# Mutations in a minibinder against a phage head-tail adaptor

The target is the phage head-tail adaptor from Rhodococcus rhodnii.

Target sequence: MTSWFEREVEATLHRRVVGEQRDDRGRAVTSFVDERIRVWAYYLAEIAVDLGGHVGRVRFDGTIYPATSTGVRVRDEITVPQGRFRVEHITDWDNNPLWRPGLADAKLRKVDG

Starting binder sequence: SDRMFELFAKLTPEQKEEMRELGREAQEESDRIEDGEDKISFAQAINELLEELLEIAAAEAAQ

Here is the predicted structure of the unmutated complex.
């Protein structure tokens, strides 16, 4: 088992910011603004998720559960002791008419290099 | 989920109030949970249950 689990931990959120400037190829310059956040838990393991429609299973390297108030978004990155990961998919559990649990499920992919 | 909003909209006013009471009870219990893993497990289980109850209630309202 190559999984890792931690709860109630601090992590670094690398919040993605798209600037107005363009590089030499006309692409928007992006950068990251770092902030310390707490997460309810994270679990690192190879995860296969069916995302519907297409049978293609999407592979992720883990799941992290940030508080909804932190505003984590797809393409943000998060650093935990085991490495840096890009947020690839988010499910917001507060998106319902009955109650607000205050957390989200964010699927992670390890950032290469 | 968008599904839960769709189902809730189909309910009678009485059914909506019943579901809101369940939501309040879930909220009170969740607010008492301090352990992160327990909070996640609780929220996941409760959202699954509430969606199922909404499915049942919406089906009854359509009859």
């Amino acid at each position: 088992m190559t999984s890792w689990f931690e709860r109630e931990v601090e992590a670094t959120l690398h919040r993605r910011v798209v600037g107005e400037q363009r590089d030499d190829r006309g692409r928007a310059v992006t950068s990251f603004v770092d902030e310390r956040i707490r997460v309810w838990a994270y679990y690192l393991a190879e995860i296969a998720v069916d995302l519907g429609g297409h049978v293609g299973r999407v592979r992720f390297d883990g799941t992290i559960y940030p508080a909804t108030s932190t505003g984590v978004r797809v393409r943000d990155e998060i650093t935990v002791p085991q490495g840096r990961f890009r947020v690839e998919h988010i499910t917001d559990w507060d998106n319902n008419p009955l109650w607000r649990p205050g957390l989200a499920d964010a699927k992670l992919r390890k950032v290469d290099g | 989920s968008d599904r839960m909003f769709e189902l809730f909209a189909k309910l009678t006013p009485e059914q909506k109030e019943e579901m809101r009471e369940l939501g309040r009870e879930a909220q009170e219990e969740s607010d008492r949970i301090e352990d992160g893993e327990d909070k996640i497990s609780f929220a996941q289980a409760i959202n699954e249950l509430l969606e199922e109850l909404l499915e049942i209630a919406a089906a009854e309202a359509a009859q």

All structures and outcomes here are computational predictions, untested by experiment.

## The loop before helix 3 and the ends of the binder

Trial 1 makes G36→E in the starting design, which serves as the reference until a variant outranks it. Binder G36, at the start of helix 3, forms a backbone hydrogen bond to target E8. The variant ranks lower and is set aside. E36 lies against E8 without that bond, and with binder D35 and E37 on either side, it probably concentrates too much negative charge there.

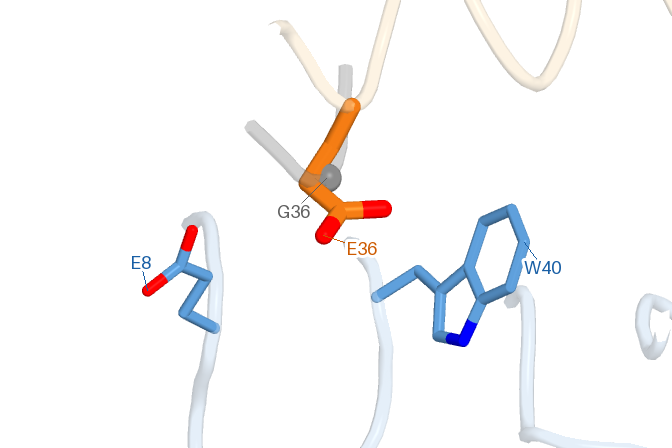
G36→E near target E8 and W40, with the old side chain in gray, the new one in orange and target residues in blue. In every panel, a dashed line is a polar contact in that particular model; only those that persist from model to model count as bonds in the text.

Trial 2 tests D2→N near the binder's N terminus, where the aspartate only grazes target N95. Predicted binding is weaker. The asparagine is just as peripheral, while binder M4 gains contact with target P97 and binder D35 with target W40. These contacts do not explain the decline.

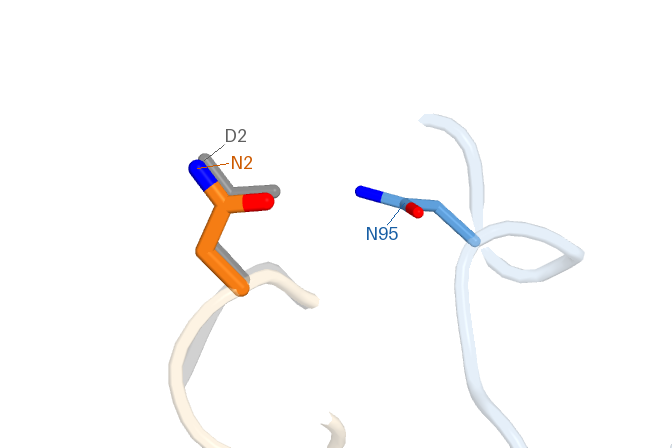
D2→N beside target N95.

In trial 3, D35→Y replaces a binder loop residue that forms a salt bridge with target R7 and lies near the like-charged E8. This design ranks below the reference. The tyrosine hardly reaches either residue, the binder shifts, and its N47 stops packing against target W99. The bulky ring may disturb the fit while offering nothing in place of the salt bridge.

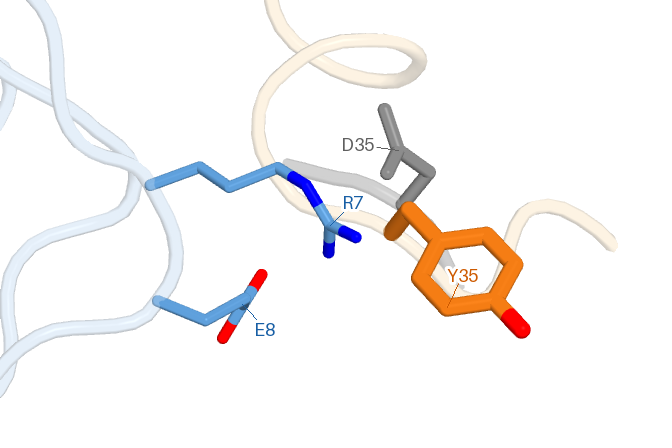
D35→Y with target R7 and E8.

Trial 4 introduces L54→N farther along helix 3, where the leucine rests against target L98. The variant is predicted to bind more weakly. N54 makes no lasting target contact and the binder moves, suggesting that a polar amide is a poor substitute at this nonpolar edge.

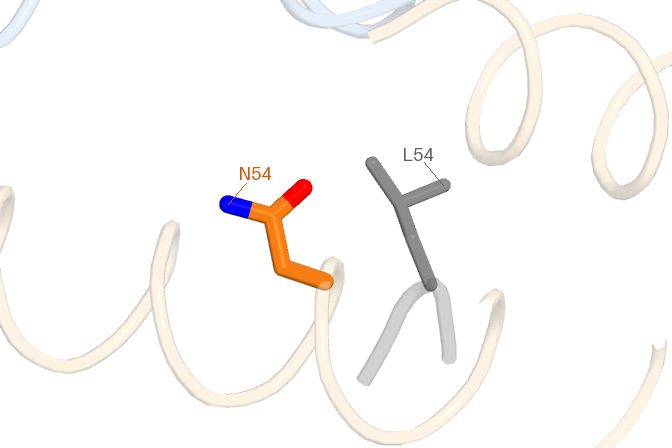
L54→N, with the old binder superimposed on the new pose and no target residue near enough to draw.

## Helix 3 and its neighbors

Trial 5 combines S1→H and A43→M. Binder S1 shares a backbone hydrogen bond with target N95, and A43 in helix 3 sits against target W93, W99 and P101. The pair ranks far lower, and no reliable binding arrangement emerges. Methionine may overfill the space among these rings, although the histidine could also contribute.

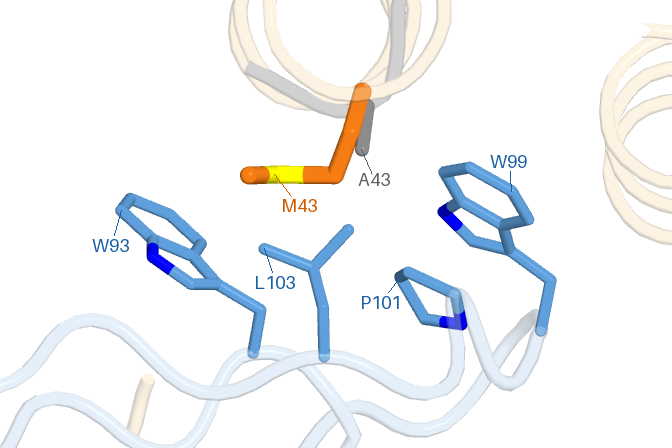
A43→M among target W93, W99, P101 and L103.

Trial 6 pairs Q27→E with A43→F at the same cluster of rings. Binder Q27, in helix 2, contacts target W99 and hydrogen bonds to the backbone of R100. Predicted binding is much weaker, with the binder's placement left uncertain. Phenylalanine could cause crowding and glutamate lacks glutamine's hydrogen bond donor, but the two effects cannot be separated.

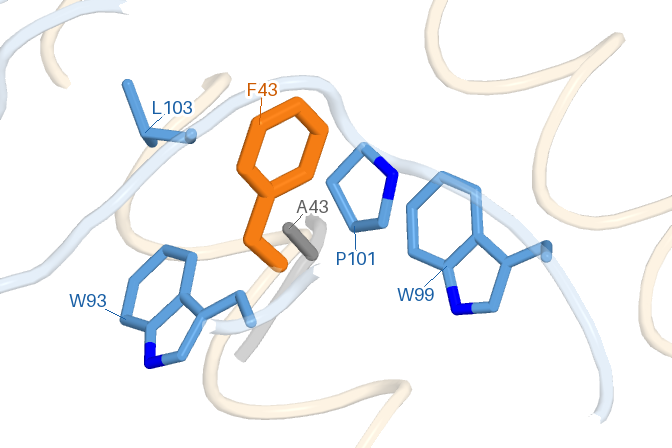
A43→F among target W93, W99, P101 and L103.

Trial 7 tries G36→F, replacing the binder glycine whose backbone bonds to target E8. The result is a lower rank. The ring reaches target W40, A41, Y65 and L103, but the E8 bond disappears and binder K39 and I40 both lose contact with W40. Phenylalanine appears to compete for a surface that its neighbors already cover.

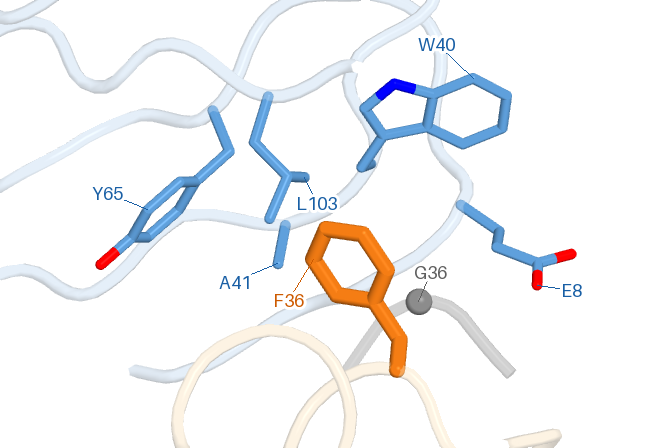
G36→F with target E8, W40, A41, Y65 and L103.

In trial 8, D35→N removes the binder charge paired with target R7, and A43→K replaces the alanine facing target W93, W99 and P101. The design is predicted to bind much more weakly and cannot be placed reliably. A long, charged side chain seems ill suited to that nonpolar recess, though neither mutation is tested alone.

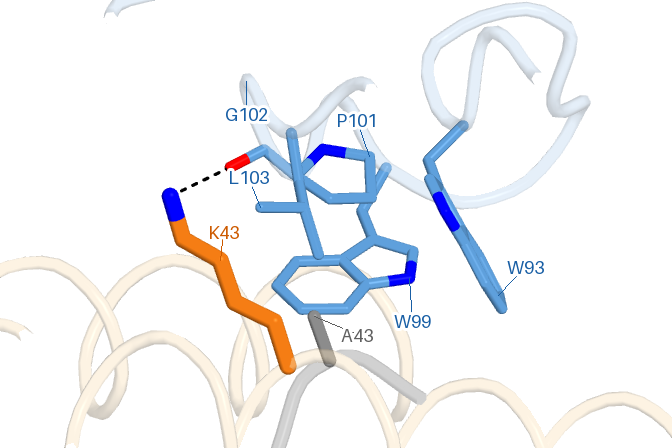
A43→K with target W93, W99, P101, G102 and L103.

Trial 9 makes E37→K and N47→E, both in helix 3. Binder E37 contacts target F5 and forms a salt bridge with R7, while N47 lies against target W99 and hydrogen bonds to it. The rank falls steeply, and the complex is too uncertain to read contacts from. Lysine may repel R7, glutamate may be costly to bury beside W99, or both.

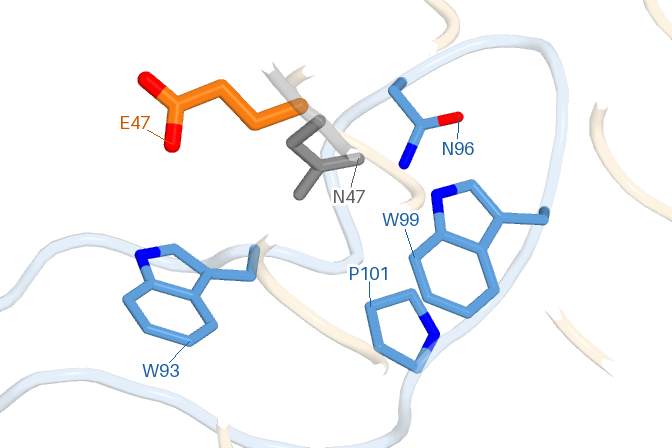
N47→E near target W93, N96, W99 and P101, with the variant superimposed on the earlier design's pose.

Trial 10 combines D35→S and E37→Y. Both binder acids form salt bridges with target R7, with D35 also near target E8 and E37 touching target F5. This variant ranks higher and becomes the reference. S35 only brushes R7, Y37 has no consistent target contact, and binder M4 gains target P97. The salt bridges thus appear dispensable. Less negative charge near E8 may help, but the new contacts offer little explanation and neither mutation can take sole credit.

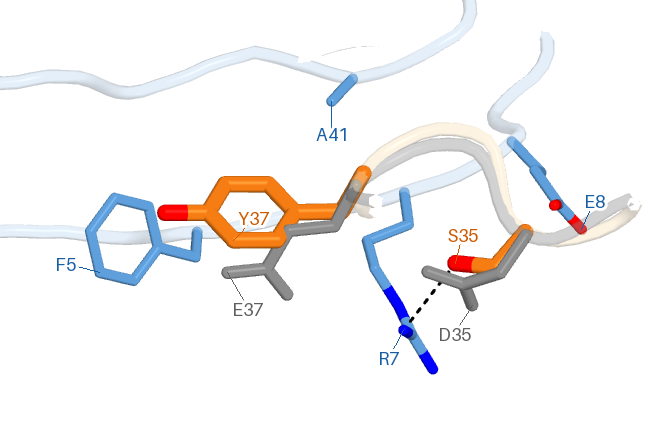
D35→S and E37→Y with target F5, R7, E8 and A41.

## Helix 1 and the target-facing side of helix 3

Trial 11 makes F5→N in helix 1 of the new reference, where the phenylalanine covers target N95, N96 and P97. Binding is predicted to weaken. The asparagine hydrogen bonds to N95 and still touches N96, and binder Y37 gains target F5, but both it and binder M4 are left without contact to P97. The new hydrogen bond apparently does not repay the lost nonpolar packing.

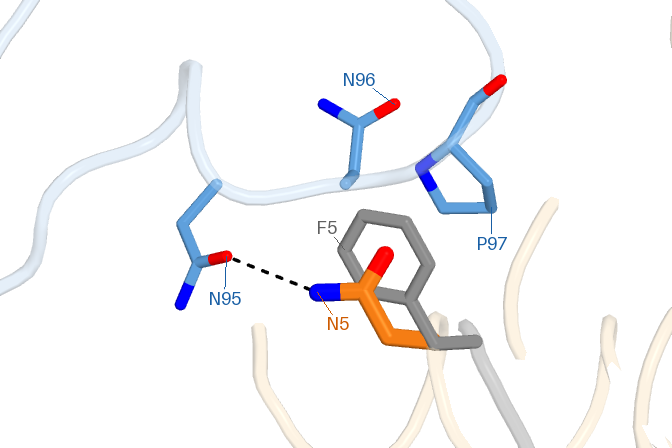
F5→N beside target N95, N96 and P97.

Trial 12 replaces the same binder ring, again over target N95 to P97, with F5→K. It ranks lower than the reference. Lysine hydrogen bonds to N95 and lies along N95 and N96. Binder Y37 again gains target F5, while binder Q27 stops packing against target W99. Both polar replacements miss P97, which suggests that covering the proline is the ring's main contribution.

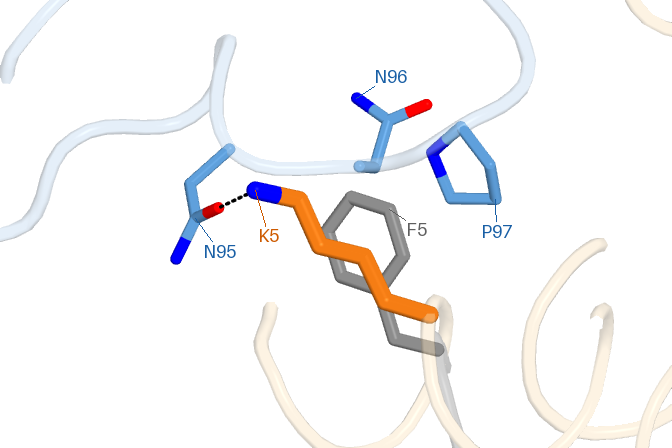
F5→K beside target N95, N96 and P97.

Trial 13 joins A43→D with L50→S. In helix 3, the alanine faces the target's W93, W99 and P101 cluster, and the leucine meets target L98. Predicted binding drops sharply, with no dependable pose. Both mutations put polar groups against nonpolar surfaces, so either could be responsible.

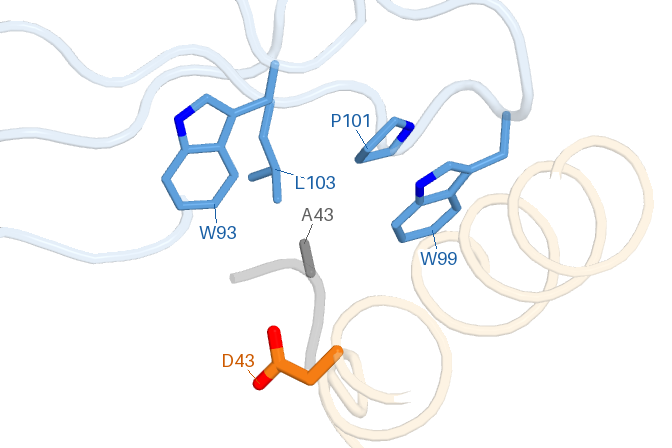
A43→D near target W93, W99, P101 and L103, with the variant superimposed on the earlier design's pose.

Trial 14 tests K39→D, early in helix 3, where the binder's lysine lies against target W40. The variant ranks far lower, and its position on the target is unresolved. Lysine can lay its long hydrocarbon stem along a tryptophan ring and keep its charge in water. Aspartate is probably too short to do so, and it also reverses the charge.

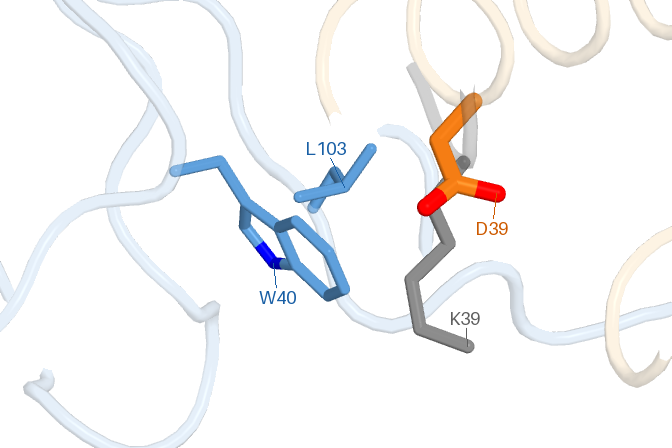
K39→D with target W40 and L103.

Trial 15 returns to G36→E, now between binder S35 and Y37. In this reference the glycine makes only a glancing contact with target W40. The variant is predicted to bind more tightly and is carried forward. E36 forms a salt bridge with target R38, lies against E8, R38 and W40, and makes a backbone hydrogen bond to E8. Binder S35 and Y37 also hydrogen bond to E8, and Y37 gains target F5, although binder M4 loses target P97. The contrast with trial 1 suggests that this glutamate becomes useful once the flanking acids are gone.

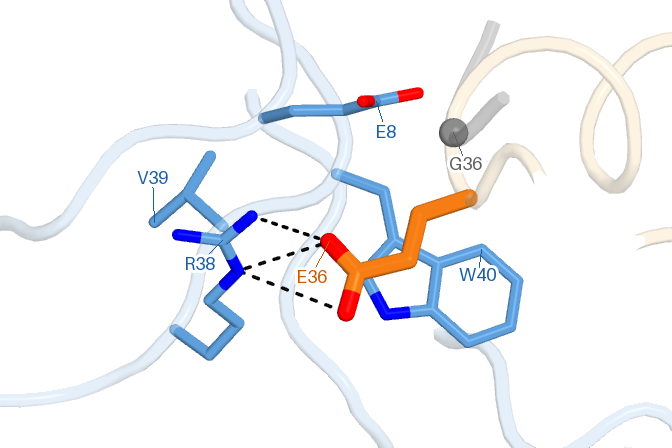
G36→E with target E8, R38, V39 and W40.

## Contacts across the three helices

Trial 16 makes M19→F and S30→Y in helix 2, where the methionine touches target L98 and the serine touches target W99. The pair ranks higher and forms the new reference. F19 keeps the L98 contact, while Y30 spans target W40, W99 and P101 and hydrogen bonds to the P101 backbone. The gain comes even though binder E36 now lies near the like charge of target E8. The tyrosine's wider reach is a plausible cause, but it is not tested apart from F19.

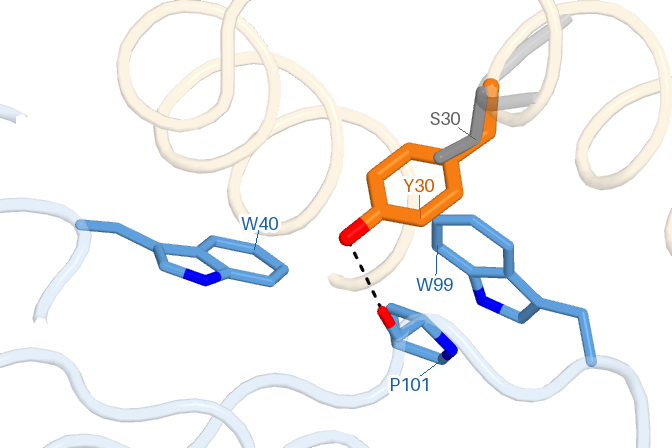
S30→Y with target W40, W99 and P101.

In trial 17, I40→V shortens a helix 3 residue that nestles against target W40, Y65 and L103. Predicted binding is weaker than for the reference. Valine touches the same residues, but binder N47 loses its hydrogen bond to the target W93 backbone, and the bond from binder S1 to target N95 becomes one between backbones. With one carbon fewer, valine probably fills the site less completely.

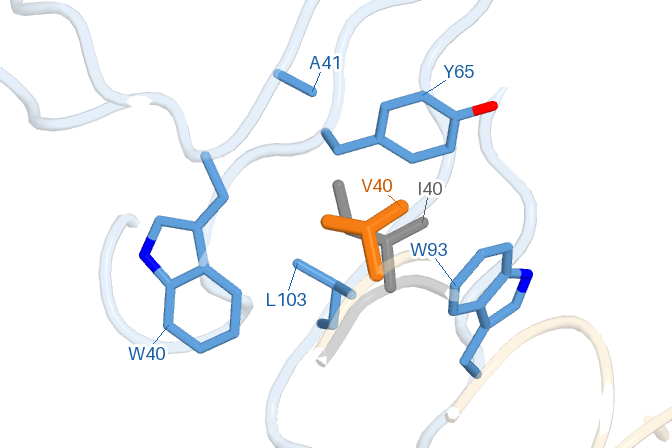
I40→V with target W40, A41, Y65, W93 and L103.

Trial 18 combines D2→N and M4→T. Binder D2 now hydrogen bonds to target N95, and M4 in helix 1 contacts target N96. The rank is essentially unchanged, so the reference stays. Both new residues only skim the target. Binder I40 gains target W93, while binder S1 and N47 lose their hydrogen bonds to target N95 and the W93 backbone, respectively. The side chains at positions 2 and 4 seem to matter little in this setting.

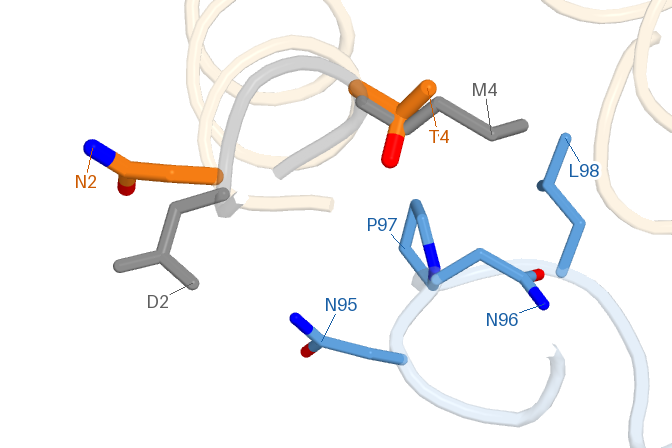
D2→N and M4→T with target N95, N96, P97 and L98.

Trial 19 pairs F5→N with L50→I, altering the binder ring over target N95 to P97 and the leucine against target L98. The design is predicted to bind far more weakly, and no trustworthy complex results. F5→N alone ranks lower in trial 11, and a β-branched isoleucine in helix 3 may add to the cost. The references differ, however, so its share is uncertain.

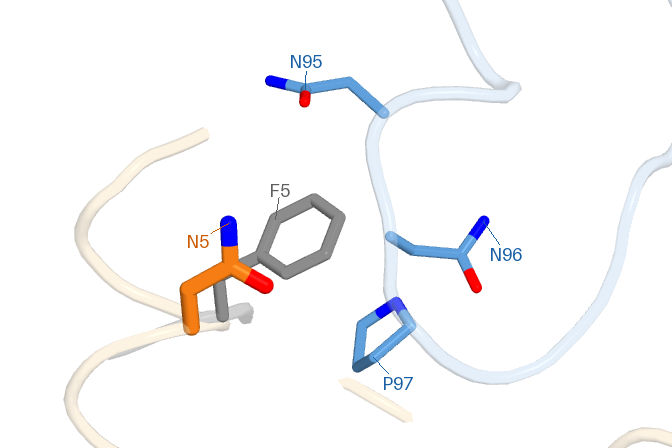
F5→N near target N95, N96 and P97, with the variant superimposed on the earlier design's pose.

## The interface as a whole

The best design comes from trial 16 and carries M19→F, S30→Y, D35→S, G36→E and E37→Y. It ranks far above the starting design, and its interface is predicted with confidence.

Final binder sequence: SDRMFELFAKLTPEQKEEFRELGREAQEEYDRIESEYDKISFAQAINELLEELLEIAAAEAAQ

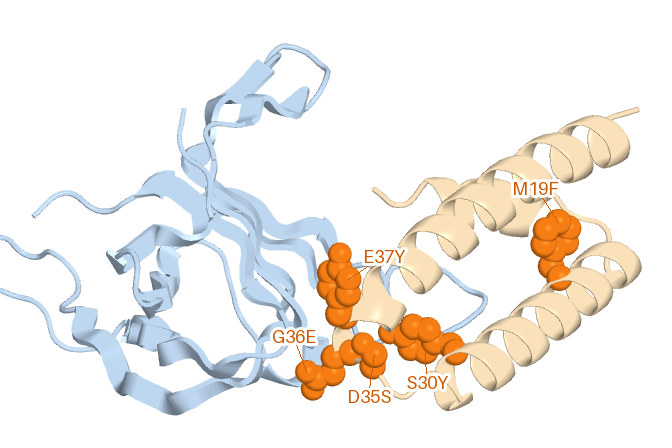
The final complex, with the target in pale blue, the binder in pale orange and side chains that differ from the start as orange spheres.

The predictions favor a largely nonpolar binder surface around the target loop from W93 to P101. Binder F5 and F8 cover target P97, and F8, F19 and L50 meet target L98. Target W99 is surrounded by binder A26, Q27, Y30, F42, A43, I46 and N47, although several of these are never varied. Position 43 appears to need a small, uncharged residue, with the caveat that every replacement comes with a second mutation. Neutral amides at 27 and 47 supply hydrogen bonds, and tyrosine at 30 offers both a broad ring and a bond to the target backbone.

On the target's strands, the predictions favor a long lysine at binder position 39 against W40, and isoleucine over valine at 40 against W40, Y65 and L103. Glutamate at 36 pairs with target R38 when flanked by neutral S35 and Y37, which hydrogen bond to target E8.

The changes to avoid, on these predictions, are polar residues at binder positions 5 and 54, bulk or charge at 43, aspartate at 39, phenylalanine at 36, and a run of acids from 35 to 37 beside target E8.